Q: A tyrosine near the end of the target chain is the only aromatic residue in this site. The target is a DUF1059 domain-containing protein from Actinomycetota: MRLTRIAGECPDGVTCPTVFATDRASIVVQGYELAADELAKITLPSGETAVEIPVSLLKEAARAYSD

The starting minibinder has 94 residues: SVMESLRMARELDRVAKRLAKKVRGMRIGVRYDPDFDELIFRFRHRGRRLVIVLRLPPDEDIPELKRDSKRFLKALVEHFKAGAERADAEAANQ

Backbone model:
């Protein structure tokens, strides 16, 4: 699977929340783990997860696609 | 305000459901949780599910966020649609 970063500008050597486009009609979102009380509101079947990202990341991804 | 955020989420949910119809097997939902001031996106496609949570800052510009969220949803759906078309073409060439 090939990943192309479309949003999230990480400083050198540091990871950060990021959105990638894949070559398989999908995206990969790298974000923060949710606290236990947040996870309690979300049903997560095996093989699925939830991530928190800053609003600015969503806005950046939207601009990247609009260009 | 909570009422602005609720109205935004309802509009985004309607838009998301209309957009998801463009891609076979895709489902998208948008919900606002006033208890945590969170906008929650749920995506499902080809048996995969992703939940994205946006915790809203107290001074978030709701009209701007709504516009950007619509743009994001439209772009995402077009990306999935284009990728599905490419995959179908590649499978046909096996």
């Amino acid at each position: 699977m090939r990943l192309t970063r479309i949003a999230g500008e990480c400083p050198d050597g540091v990871t950060c929340p990021t959105v990638f486009a894949t070559d398989r009609a999908s995206i990969v979102v790298q974000g923060y783990e949710l606290a236990a009380d947040e996870l309690a509101k979300i049903t997560l079947p095996s093989g699925e997860t939830a991530v928190e990202i800053p609003v600015s990341l969503l806005k950046e991804a939207a601009r990247a696609y609009s260009d | 305000s909570v009422m602005e955020s609720l109205r935004m989420a309802r509009e985004l949910d309607r838009v998301a459901k209309r957009l998801a119809k463009k891609v076979r097997g895709m489902r998208i939902g948008v919900r606002y949780d006033p208890d945590f001031d969170e906008l929650i996106f749920r995506f499902r496609h080809r048996g995969r599910r992703l939940v994205i949570v946006l915790r809203l800052p107290p001074d978030e510009d709701i009209p701007e966020l709504k516009r950007d969220s619509k743009r994001f949803l439209k772009a995402l759906v077009e990306h999935f649609k284009a990728g599905a078309e490419r995959a179908d073409a590649e499978a046909a060439n096996q």

How are its variants judged?

A: All structures and outcomes are computed, so the verdicts reflect predicted interfaces rather than measured affinities. Residues belong to the binder unless I assign them to the target.

Q: How does F80→I, in helix 2, alter recognition of the target?

A: Predicted recognition improves. The starting design has no reliable placement for comparison, but I80 rests against target A25, where a smaller side chain may fit more easily. This becomes the current lead.

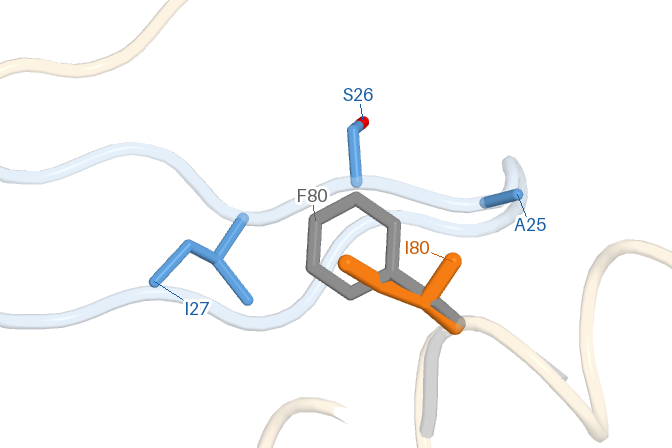
F80→I, with the old side chain gray, the new one orange, and target A25, S26 and I27 blue. Dashes in these pictures mark polar contacts in a single prediction; the discussion ignores those that don't recur across predictions.

Q: What is the expected effect of L65→F, in the same helix?

A: It is expected to diminish binding greatly, and is dropped. L65 only grazes target V55 and K59, yet with phenylalanine the binder cannot be placed confidently. Those light contacts do not explain so large a loss.

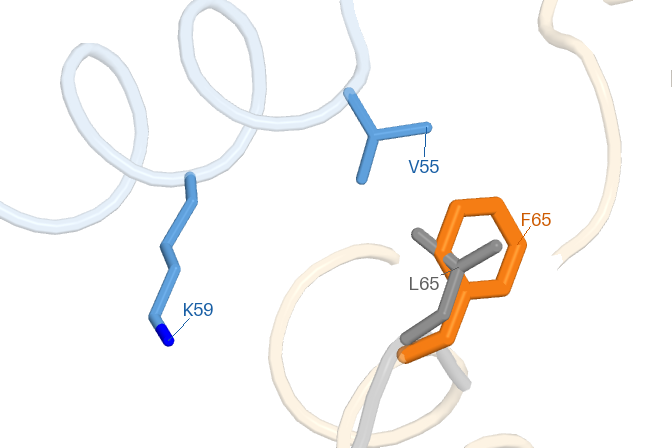
L65→F beside target V55 and K59.

Q: Is weaker binding predicted with the loop edit F36→Y?

A: No, comparable binding is predicted. Either ring lies against target E38 and K41, so the hydroxyl seems to add little. F36 stays.

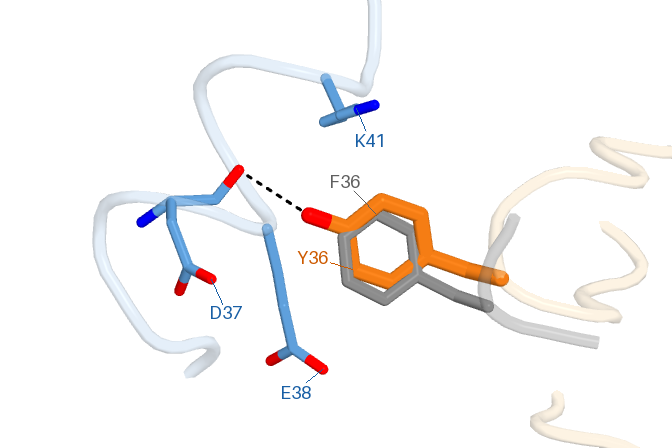
F36→Y with target D37, E38 and K41.

Q: Is H79→L, in helix 2, predicted to make a stronger binder than the current lead?

A: No, they are modelled as equivalent. Leucine keeps contact with target A21 and Y65, trading a hydrogen bond to the backbone of target S26 for packing on target I27. The changes may offset each other, and H79 stays.

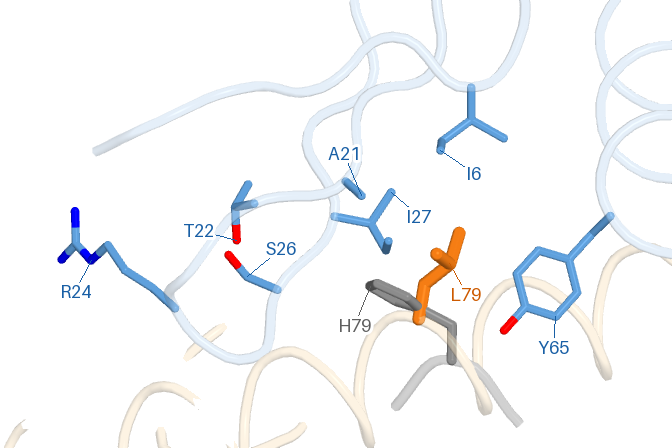
H79→L among target A21, S26, I27 and Y65.

Q: Which is expected to bind more tightly, the current lead or its A75→L variant?

A: The variant, by a large predicted margin, and it takes the lead. From helix 2, alanine reaches only target Y65, whereas leucine meets target I6, A61, A64 and Y65, apparently filling a hydrophobic pocket. D68 also gains a salt bridge to target K59.

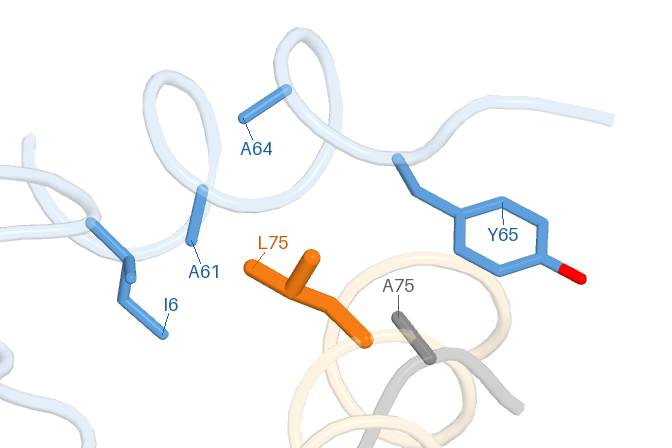
A75→L with target I6, A61, A64 and Y65.

Q: After F36→K and L75→K together, how well does the binder bind?

A: Far less well, the prediction says, so neither is kept. K36 loses the packing on target E38 and puts positive charge beside target K41. K75 retains only target Y65 from the pocket. Repulsion and lost hydrophobic packing are both plausible causes, and this step cannot separate them.

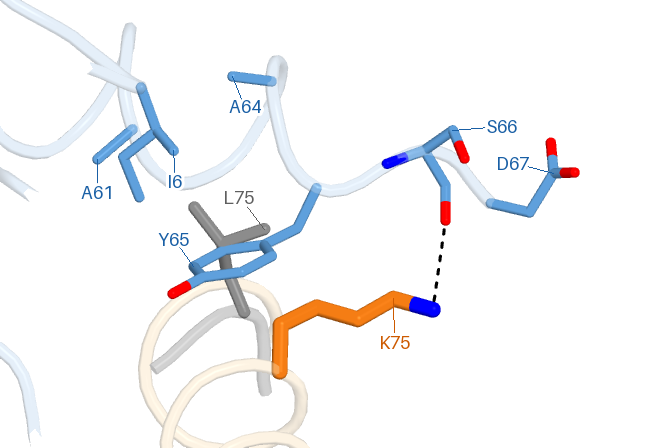
L75→K near target I6, A61, A64 and Y65.

Q: What does P57→Q do to recognition?

A: Modelled recognition worsens, so P57 stays. This loop proline touches target V55, while glutamine finds no lasting partner, and E60 loses its salt bridge to target K59. Proline's rigidity may help shape the loop.

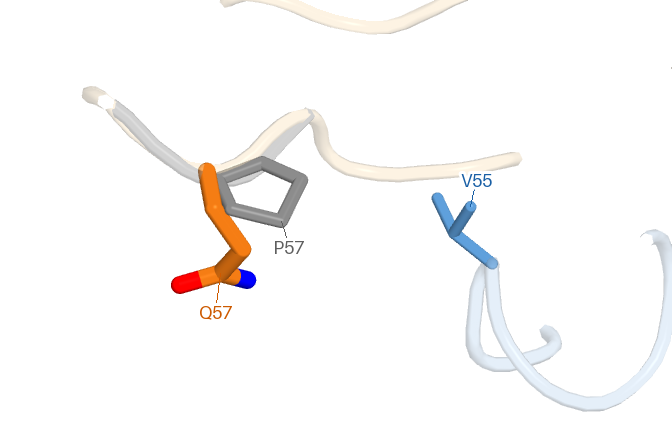
P57→Q beside target V55.

Q: What effect is expected from E60→R, in that loop?

A: Essentially none on predicted binding. Arginine gives up the salt bridge to target K59 and makes no stable replacement, suggesting that this bridge is dispensable. The current lead stands.

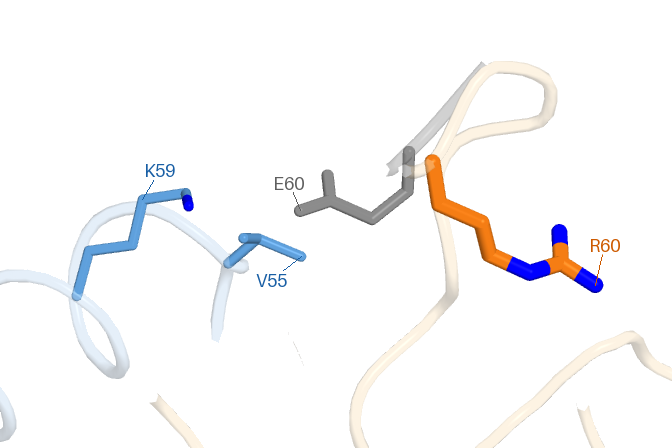
E60→R with target V55 and K59.

Q: Is weaker binding expected from R49→A, in strand 3?

A: No, better binding is expected, and the edit is carried forward. Alanine still touches target E48, while R44 takes over the salt bridge to it. R48 also no longer sits near the like charge of target R24, which may contribute.

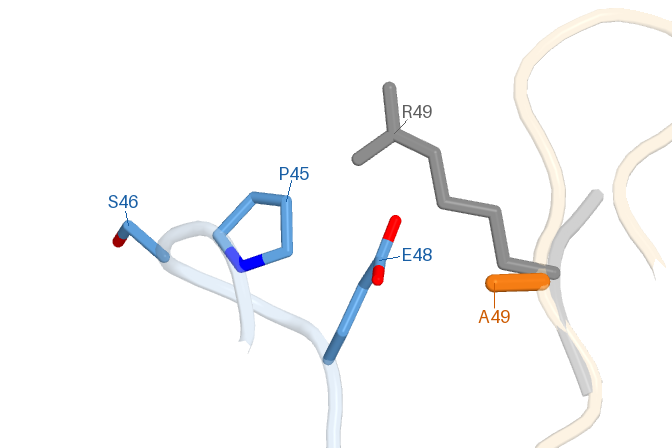
R49→A near target P45, S46 and E48.

Q: Is a variant with D33→P in strand 1 and L50→K in strand 3 modelled as a stronger binder?

A: No, it is predicted to be far weaker, and both edits are dropped. Proline loses a glancing contact with target K41. L50 packs against target I27 and V29; lysine keeps the former and hydrogen-bonds to its backbone, but loses the latter. Charge on a hydrophobic patch could be costly, as could proline in a strand.

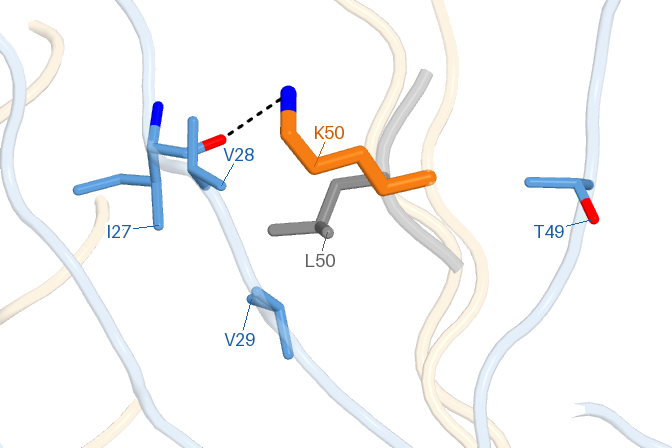
L50→K with target I27, V28, V29 and T49.

Q: Which is predicted to bind more tightly, the F36→H variant or the current lead?

A: Neither; they look equivalent as modelled. Histidine gives up packing on target D37 and E38 but adds a hydrogen bond to target K41, perhaps an even exchange. F36 is retained.

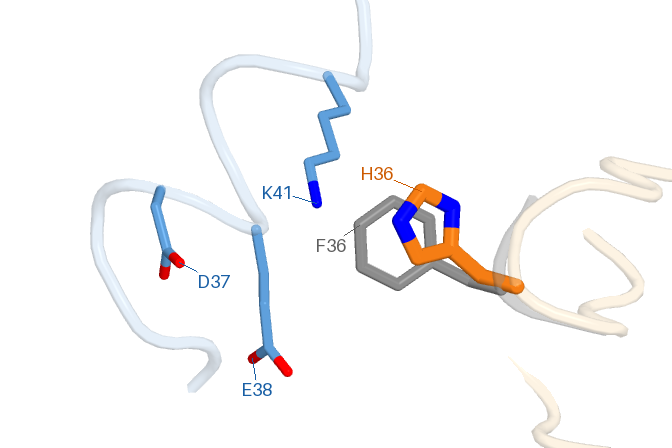
F36→H beside target D37, E38 and K41.

Q: How well does the binder bind after L75→M?

A: Less well than before, by prediction, so L75 stays. Methionine touches target Y65 but misses target I6, A61 and A64. The pocket seems to favor leucine's branched shape as well as its hydrophobicity.

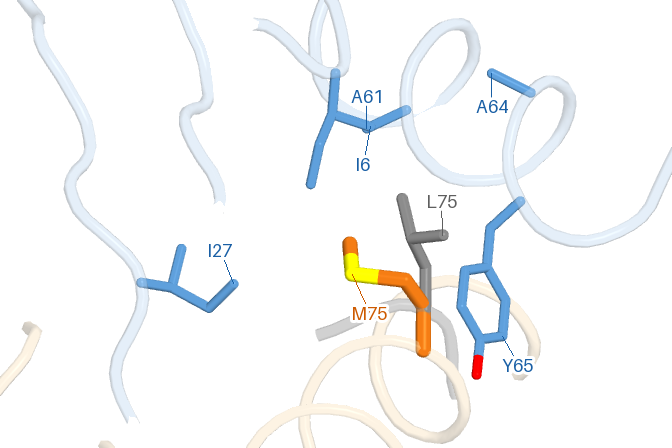
L75→M among target I6, A61, A64 and Y65.

Q: How does F72→Y, in helix 2, change recognition?

A: Predicted recognition worsens sharply, and F72 stays. Tyrosine keeps target L58 and A61 and adds target A62, but D68 loses that alanine and its salt bridge to target K59. The hydroxyl may be poorly accommodated in these nonpolar surroundings.

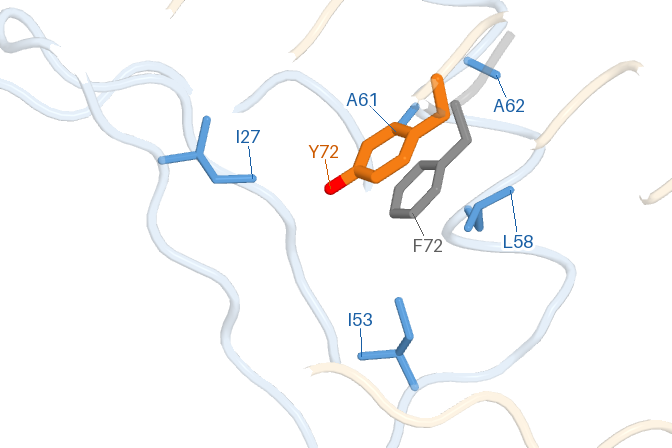
F72→Y with target L58, A61 and A62.

Q: What is expected of H45→F in strand 2 together with D68→F in helix 2?

A: They are expected to diminish binding, and neither is kept. F45 replaces a hydrogen bond to the backbone of target A25 with packing. F68 still touches target K59 and A62 and adds target R63, but forfeits the salt bridge to the lysine. Either lost polar interaction might matter.

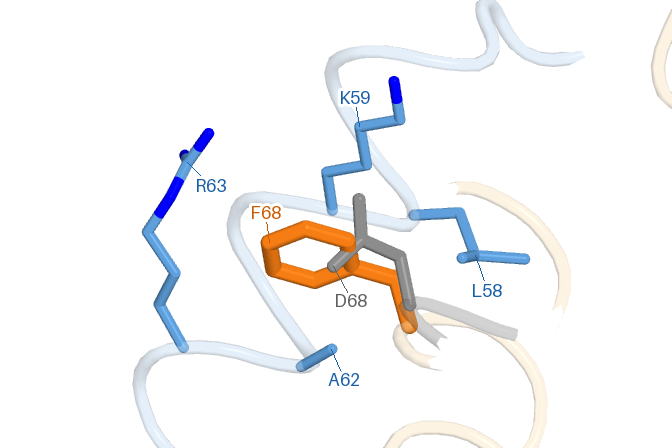
D68→F near target K59, A62 and R63.

Q: Would weaker binding be expected with R31→E, in strand 1?

A: No, similar binding is predicted. Arginine only brushes target K41 and I42, and glutamate makes no persistent contact, so little seems to be at stake. R31 stays.

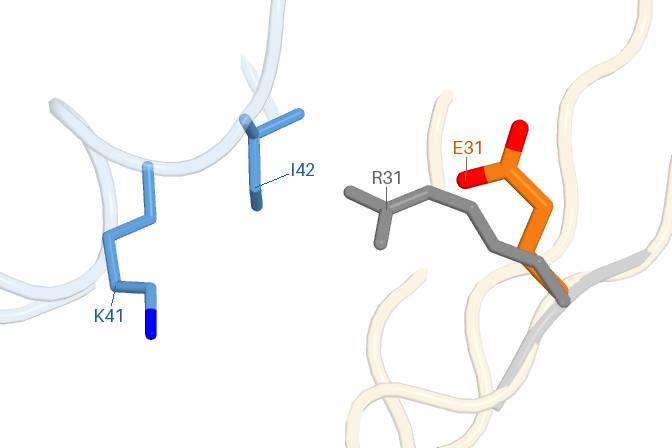
R31→E beside target K41 and I42.

Q: Are E38→H in strand 2 and A87→L in helix 2 expected to make a stronger binder?

A: Yes, stronger in the prediction, and both are kept. Histidine packs against target E38, where the binder's glutamate puts like charges together. Leucine reaches target R24 from a position where alanine has no regular partner. Relieved repulsion, added packing or both could account for the gain.

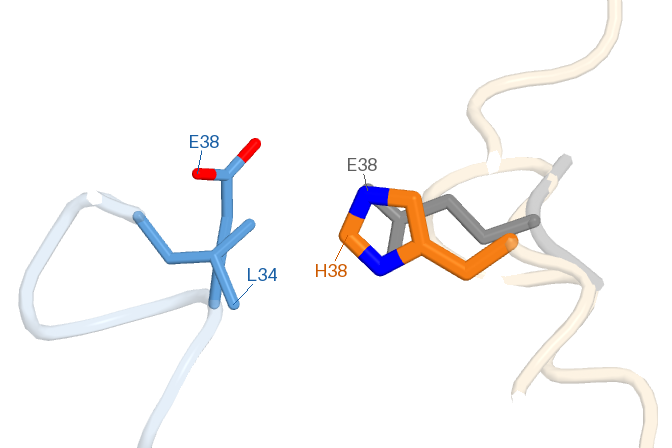
Binder edit E38→H with target L34 and E38.

Q: Which design ranks best overall?

A: The one carrying F80→I, A75→L, R49→A, E38→H and A87→L. It has a confidently modelled interface and is predicted to bind far better than the start: SVMESLRMARELDRVAKRLAKKVRGMRIGVRYDPDFDHLIFRFRHRGRALVIVLRLPPDEDIPELKRDSKRFLKLLVEHIKAGAERLDAEAANQ

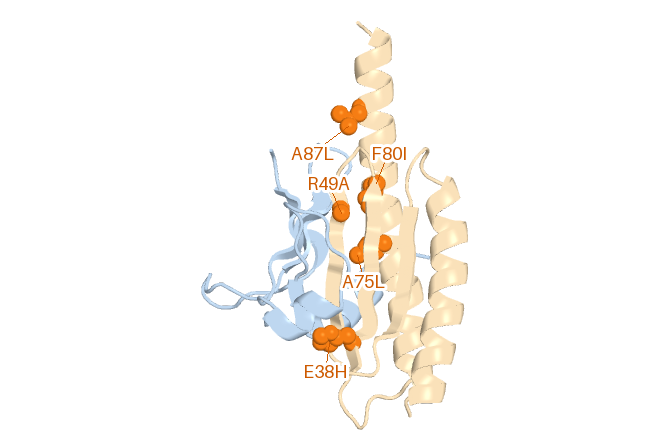
The final complex, with the target pale blue, the binder pale orange and side chains that differ from the start as orange spheres.

Q: What does this target want from a binder?

A: The predictions favor a paired strand beside a hydrophobic helix face. In strand 3, V51 and V53 make backbone hydrogen bonds to the target strand carrying V51 and I53, while L50, I52 and L54 cover nonpolar surface. On helix 2, they favor leucine at 75 beside target Y65, phenylalanine at 72 and isoleucine at 80.

Around this core, they favor proline at 57 and compatible charges, with D68 facing target K59 and R44 facing target E48. Alanine is preferred to arginine at 49, H38 and L87 are favored as a pair, and position 36 accepts any of the rings tried.

They argue against phenylalanine at 65, tyrosine at 72, and alanine or methionine at 75. Lysine at 36, 50 or 75 also looks risky, although that evidence comes only from paired edits.